# Nanobody swaps against Paenibacillus FliW

The target was the flagellar assembly factor FliW from Paenibacillus.

Target sequence: MIVQSTRFGEIDVSDEQLITFEAGIFGFETNRRYALLQLDNEDPTFHVLQSLSDADLAFVIAEPFLFEPAYEFELPKAISEQLEIKNEGDTQVFGIVSVRAKDNVTMNLKAPIILNKKRNKAAQIILESTNHPIRHSLIKGGA

Starting nanobody (both chains numbered sequentially): DVQLQASGGGSVQAGGSLRLSCVASQNLSSVLSVGWYRQVPGSQRERVALINLIRTTVAGSVEGRFTISRDNAKNSIYLQMNNLKPEDSAVYYCRAFWDFLYWGQGTQVTVSS

The two are predicted to dock like this:
């Protein structure tokens, strides 16, 4: 199908790239269908979730483990059931990346996105019992 | 709107060198990735080299011969191409990704045997 994006233009996406957020993303709960875009097949550091219904709405995402290898949390059973997760190997975890201004690039580690790769279902959750930051800097400071 | 201006292409004999430059109209200090890609007619663009927040990657076909770098003070991205071969002939494009993806207009590199 053809998806319109103000960031990337017209994009031809396959059914395998279509992701459903039944509860949406926080602040954008009416936008439930997204295309998962990979900008470089040989370097999948960053992905984009492009709304199928709002060309202006997209999220840059990346796996938090690439920046914080010790990143971990307990997946709530209700979320595992909602997403139909049967094995940990079916799960992929993303943090939303925000690019603001000079040297201000952050990832939301407190509210990760959980994707079931086999069902193409996802949810954003809030990690209430941890102290993971909402604005974790991805830019290393100088010495 | 961001613009990328690529330059430095040209004709060179095999074994020679060229340095490609790409000047960005926006500050590179918060860029998520920058890279060089190339395309021959009838083929898809292929990644030549890329710098992101984690690593620098260079395509296997040019490893040891090409080096990507950047100079944030000049808002510039470079590709140093050494020991050029006829198969390196292509249009070379710079690319930058902040939260939008931007491409330069391309610069032709032609390597004669």
């Amino acid at each position: 199908m053809i998806v319109q994006s103000t960031r990337f233009g017209e994009i031809d996406v396959s059914d395998e790239q279509l992701i459903t957020f039944e509860a949406g993303i926080f602040g954008f709960e009416t936008n439930r269908r997204y295309a998962l875009l990979q900008l470089d097949n040989e370097d999948p550091t960053f992905h984009v979730l492009q709304s199928l219904s709002d060309a202006d709405l997209a999220f840059v995402i990346a796996e938090p483990f690439l920046f914080e290898p010790a990143y971990e949390f307990e997946l709530p059973k209700a979320i595992s059931e909602q997403l139909e997760i049967k094995n940990e190997g079916d799960t992929q975890v993303f943090g939303i990346v925000s690019v603001r201004a000079k040297d201000n690039v952050t990832m939301n580690l407190k509210a990760p996105i959980i994707l079931n790769k086999k069902r193409n279902k996802a949810a954003q959750i809030i990690l209430e019992s941890t102290n993971h930051p909402i604005r974790h800097s991805l830019i290393k400071g100088g010495a | 709107d961001v613009q990328l201006q690529a330059s430095g292409g040209g004709s060179v004999q095999a074994g020679g060198s060229l340095r490609l430059s790409c000047v960005a109209s926006q500050n590179l200090s918060s860029v998520l990735s920058v890279g060089w890609y190339r395309q021959v007619p009838g083929s898809q663009r292929e990644r030549v080299a890329l710098i992101n927040l984690i690593r620098t990657t260079v395509a296997g076909s040019v490893e040891g011969r090409f080096t990507i770098s950047r100079d944030n003070a000049k808002n510039s991205i470079y590709l140093q191409m050494n020991n050029l071969k006829p198969e390196d002939s292509a249009v070379y494009y710079c690319r930058a990704f902040w939260d939008f993806l931007y491409w330069g207009q391309g610069t032709q590199v032609t390597v004669s045997s």

All structures and effects on binding were computed, and none was measured.

## S30W, N52Y, F100Q

This candidate was predicted to bind far worse than the starting sequence. In the parent, binder Ser30 lay against target Lys102, Asn52 hydrogen-bonded to target Asp43 and Thr45, and Phe100 rested on target Arg7. The candidate could not be placed reliably, so crowding by the new aromatic rings was only a possible explanation.

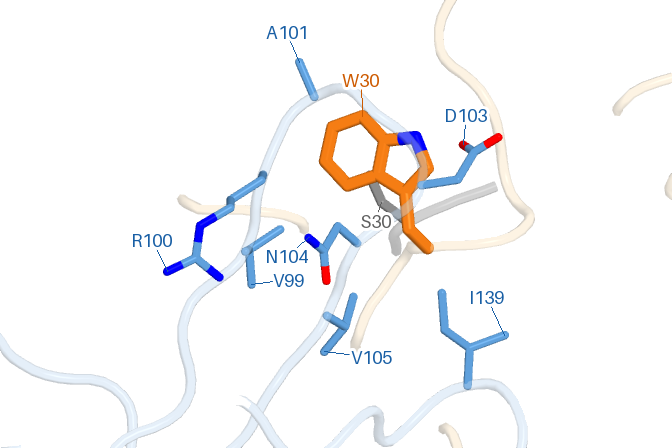
S30W near target Val99, Asp103 and Ile139, with the old side chain gray, the new one orange and target residues blue. Throughout, dashed lines are the polar contacts of just the one model drawn; the description keeps to bonds found in a majority of the models.

## S29R, R95H, F97Q

The modelled complex bound less tightly than the parent's. In CDR3, Phe97 had covered target Phe8, Leu39, Phe46 and Val60, whereas polar Gln97 kept only Leu39, probably a poor trade on so hydrophobic a surface. Binder Arg29 leaned on target Asp103, and His95 only grazed target Asp40. Salt bridges from binder Arg47 to Asp40 and binder Arg55 to Asp43 also disappeared.

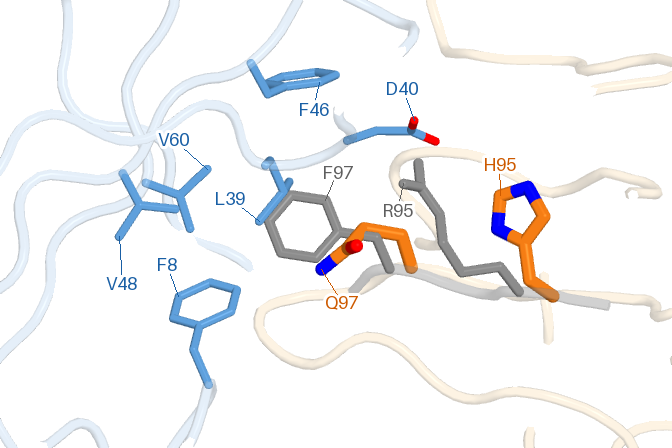
F97Q and R95H near target Phe8, Leu39, Asp40 and Phe46.

## N52D, I54L, F100S

For this variant, the interface was predicted to bind better, and it became the parent sequence. In CDR2, Asp52 kept the hydrogen bond to target Thr45 but not the one to Asp43, while Leu54 preserved the contacts with target Thr45, Leu66 and Phe67. Ser100 still met target Arg7, suggesting that a ring was unnecessary there. Binder Arg47 lost its salt bridge to target Glu42, and the contacts did not explain the gain.

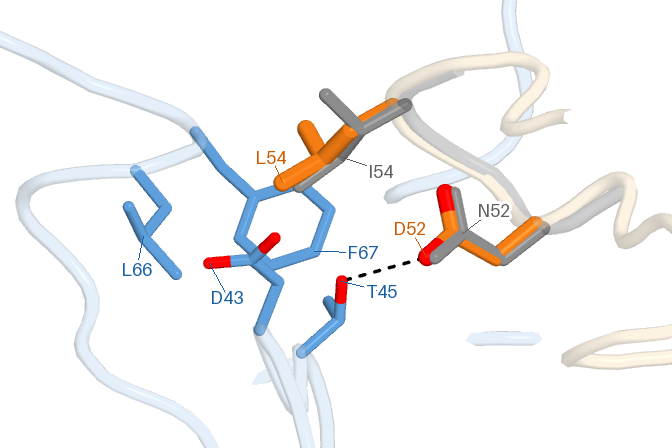
I54L and N52D beside target Asp43, Thr45, Leu66 and Phe67.

## L32A, L54R, D99T

In the model, these swaps appeared to impair binding severely, leaving no dependable pose. Leu32 in CDR1 had sat among target Phe46, Val97, Val99 and Val105, a patch alanine would struggle to fill. Binder Arg54 would bring charge to target Leu66 and Phe67. Binder Asp99 had bonded to target Arg7 through backbone, making its replacement harder to interpret.

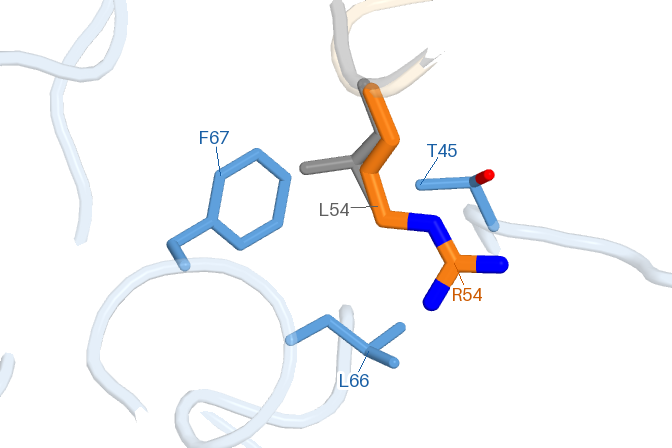
L54R overlaid on the parent's pose near target Thr45, Leu66 and Phe67.

## L53E, F97M, D99W

The computed complex was far weaker than the parent's and had no trustworthy arrangement. Binder Leu53 had nestled against target Phe46, Phe67 and Leu138, where burying glutamate would probably be costly. The candidate also gave up its Phe97 ring and added bulk near target Arg7, so the cause remained open.

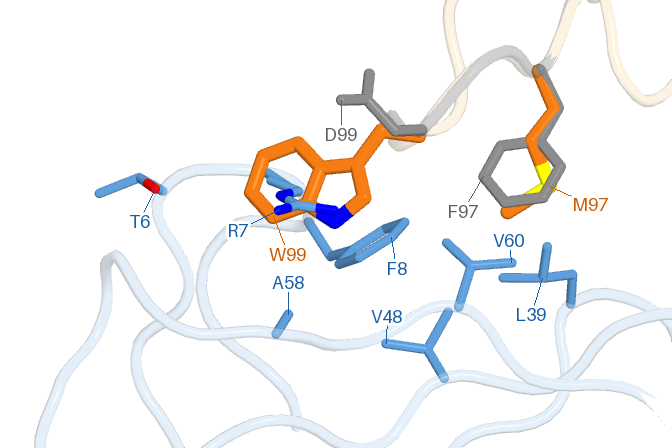
D99W and F97M overlaid on the parent's pose near target Arg7, Phe8, Leu39 and Val60.

## S30Y, L32H, R95Y

Predicted binding was far worse, with no convincing placement. In the current parent, Arg95 formed a salt bridge with target Asp40 and a hydrogen bond to the Leu39 backbone, and tyrosine could not supply that charge. Binder His32 would add polarity to a hydrophobic patch, while Tyr30 might crowd the target loop around Asp103.

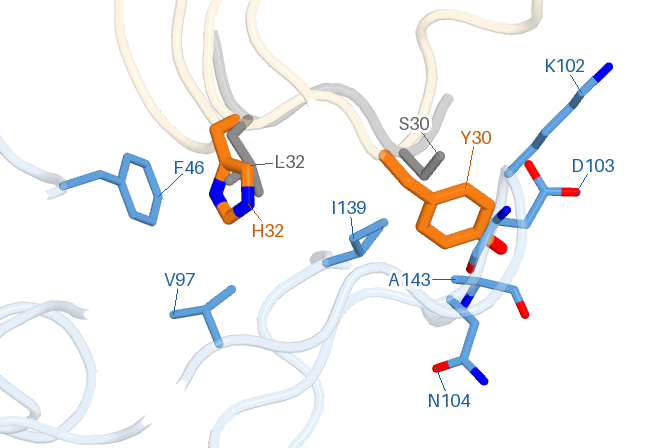
L32H and S30Y overlaid on the parent's pose near target Phe46, Val97 and Asp103.

## L32D, L53R, L101I

These swaps appeared to weaken modelled binding greatly, and the pose was uncertain. Binder Leu32 and Leu53 had both touched target Phe46, so charging them plausibly disrupted a shared hydrophobic core. The milder swap reshaped binder Leu101, which had contacted target Phe8 and Leu39.

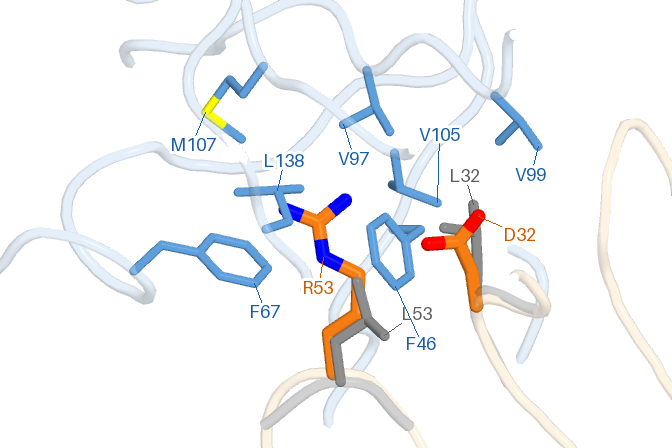
L32D and L53R overlaid on the parent's pose near target Phe46, Phe67, Val105 and Leu138.

## S29N, L32I, D52E

This candidate was expected to bind far less tightly than the parent. Binder Ser29 and Asp52 had hydrogen-bonded to target Asp103 and Thr45, respectively, and longer side chains might have spoiled that geometry. Binder Ile32 stayed hydrophobic but branched closer to the backbone. No reliable pose emerged to test either idea.

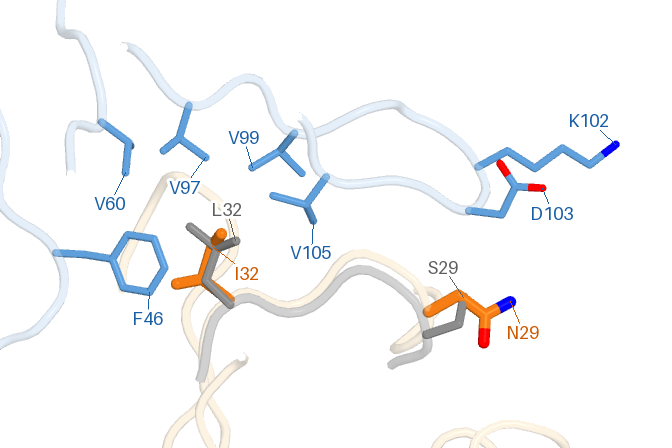
L32I and S29N near target Phe46, Val99, Asp103 and Val105.

## L50A, L54M, R95P

The modelled interface bound far worse. Binder Met54 retained leucine's partners, but Ala50 lost a faint contact with target Asp40, and Pro95 lost the bonds to target Leu39 and Asp40. Binder Phe97 also left target Phe46. Losing the arginine seemed a likely contributor, despite a restored salt bridge from binder Arg47 to target Glu42.

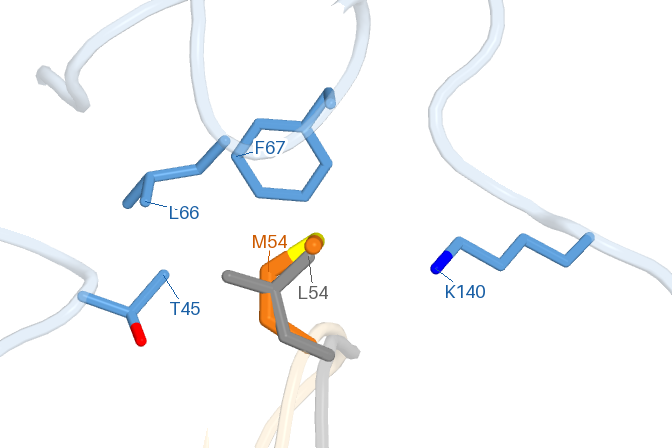
L54M beside target Thr45, Leu66 and Phe67.

## L53F, L54I, F97N

Binding appeared greatly reduced in the prediction, which gave no credible pose. Binder Ile54 had been tolerated in the starting design, so the other swaps were likelier causes. Phe53 might have overfilled the space beside target Phe46 and Phe67, and Asn97 offered a small polar group to the patch around target Leu39.

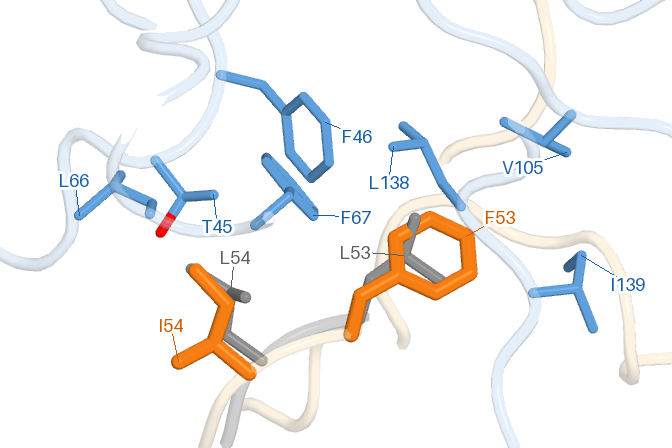
L53F and L54I near target Phe46, Leu66, Phe67 and Leu138.

## S30G, L32M, S100I

The predicted complex was much weaker than the parent's, with its arrangement unresolved. Binder Gly30 might have loosened CDR1, while flexible Met32 might have fitted the target's valines less well than leucine. Binder Ser100 had touched target Arg7, but simple crowding by isoleucine was doubtful, since phenylalanine had once fitted there.

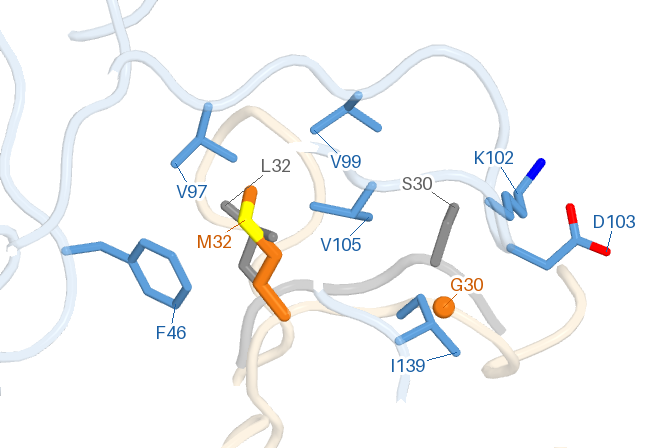
L32M and S30G near target Phe46, Val97, Val99 and Asp103.

## V31A, V58Y, F97L

This interface was computed to bind better, and all three swaps entered the parent sequence. Binder Leu97 held target Leu39 and Phe46 while releasing Phe8 and Val60, and binder Leu101 gained a backbone-to-backbone hydrogen bond with target Arg7. The smaller side chain may have let CDR3 settle differently. Binder positions 31 and 58 made no lasting target contact before or after, though indirect effects remained possible.

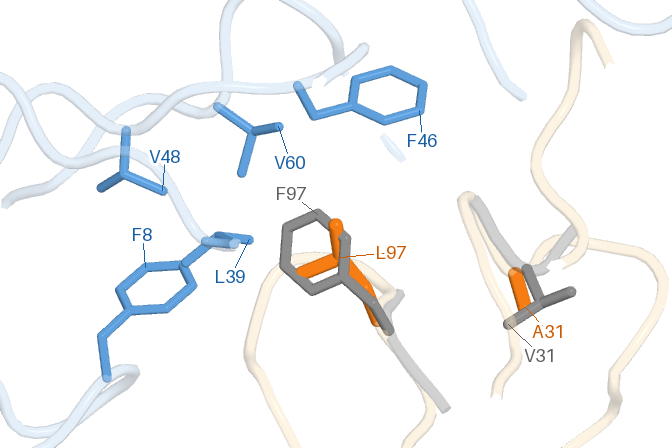
F97L and V31A, shown with target Phe8, Leu39, Phe46 and Val60.

## N27V, L50F, R95S

The model indicated that these swaps sharply impaired binding. Binder Val27 picked up target Lys102, and Phe50 merely brushed target Asp40, as leucine had. Ser95, short and uncharged, lost arginine's bonds to target Leu39 and Asp40, the most evident explanation.

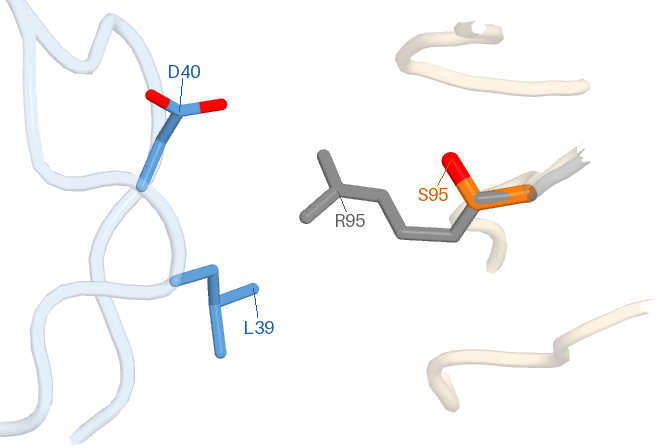
R95S near target Leu39 and Asp40.

## W98I, D99G, L101W

This complex was predicted to bind far less tightly than the parent's. Binder Ile98 lost most of tryptophan's contact with target Val99, while Gly99 kept the backbone bond to target Arg7. Binder Trp101 touched target Phe8 and Leu39 but lost its own backbone bond to Arg7. Possibly adding to the cost, binder Asp52 came close to the like-charged target Asp43, whose backbone no longer bonded to binder Arg55.

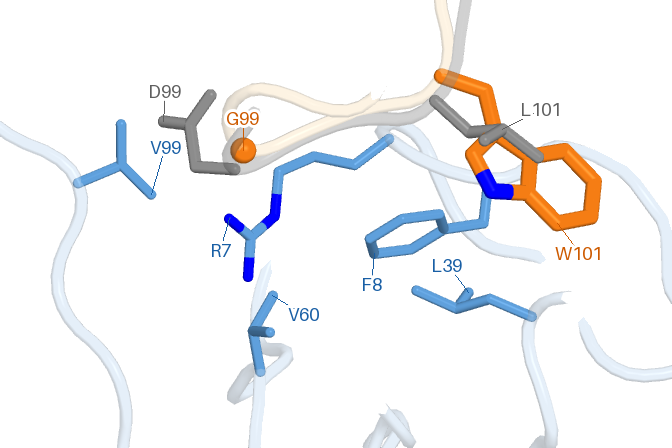
L101W and D99G near target Arg7, Phe8 and Leu39.

## N27R, S30N, A31V

Predicted binding improved, and this candidate became the parent sequence. Binder Asn27 had only skimmed target Asp103, whereas long, positive Arg27 formed a salt bridge with it. Binder Asn30 made firmer contact than serine with target Val99 and Asp103, and the restored Val31 still had no steady target partner. A closer hold on this loop plausibly explained the gain.

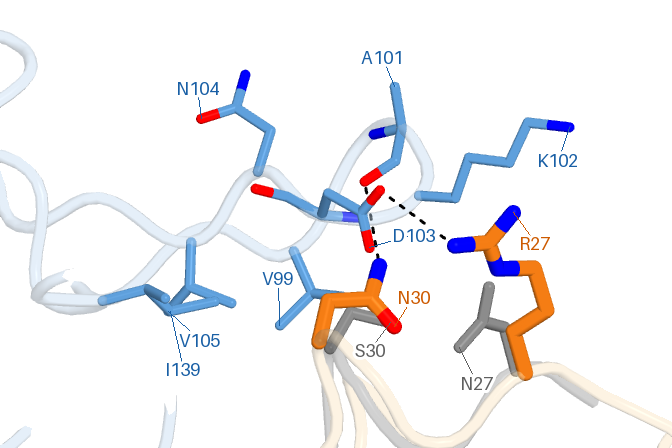
S30N and N27R near target Val99, Lys102 and Asp103.

## N30S, D52N, S100G

The modelled interface bound worse. Binder Ser30 kept target Asp103 but let go of Val99, and Gly100 retained only glancing contact with target Arg7 and Phe8. These losses may have outweighed binder Asn52's regained hydrogen bond to target Asp43 and binder Arg47's renewed salt bridge to target Glu42.

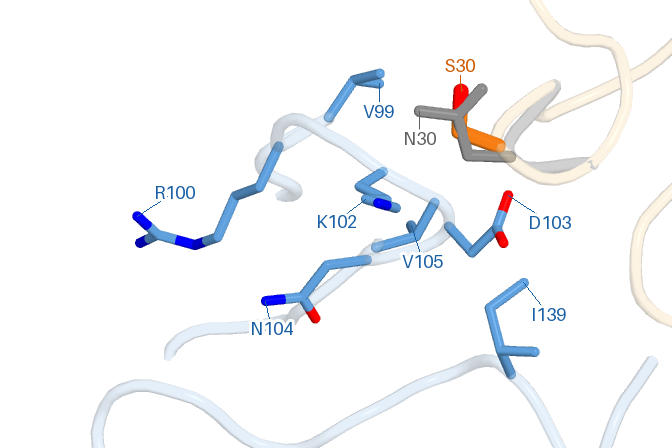
N30S near target Val99, Asp103 and Asn104.

## The resulting design

The best design carried N27R, S30N, N52D, I54L, V58Y, F97L and F100S. It was predicted to bind far better than the start, with a confidently modelled interface.

Final sequence: DVQLQASGGGSVQAGGSLRLSCVASQRLSNVLSVGWYRQVPGSQRERVALIDLLRTTYAGSVEGRFTISRDNAKNSIYLQMNNLKPEDSAVYYCRALWDSLYWGQGTQVTVSS

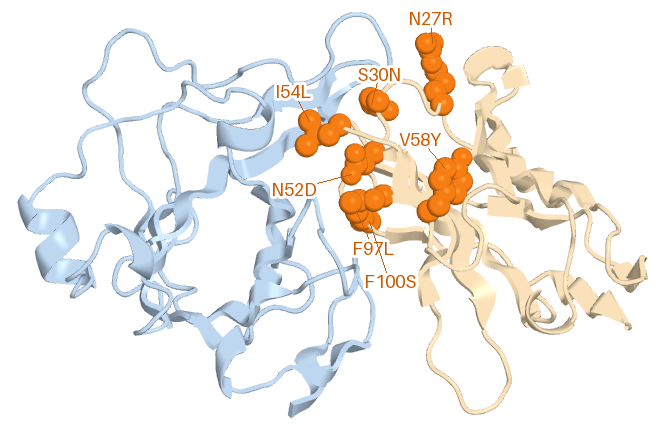
The final complex, with the target pale blue, the binder pale orange and side chains differing from the start as orange spheres.

## What the predictions favored

Because swaps came in groups, single-position preferences remained inferences. The predictions favored a hydrophobic core of binder leucines at 32, 53, 54 and 97, covering target Phe46 and the nearby Leu39, Leu66, Phe67, Val97, Val99 and Val105. In CDR3, they favored Trp98 against target Val99, and Leu101 against target Phe8 with backbone bonding to Arg7.

Around that core, they favored basic binder residues facing target acids: Arg27 to Asp103, Arg55 to Asp43 and Arg95 to Asp40. Compact polar residues suited binder positions 29, 30, 52 and 100.

The changes to avoid were charged or polar side chains in the core and loss of binder Arg95. Every candidate that replaced binder Leu32 or Leu53, even with another hydrophobic residue, was predicted to bind far worse.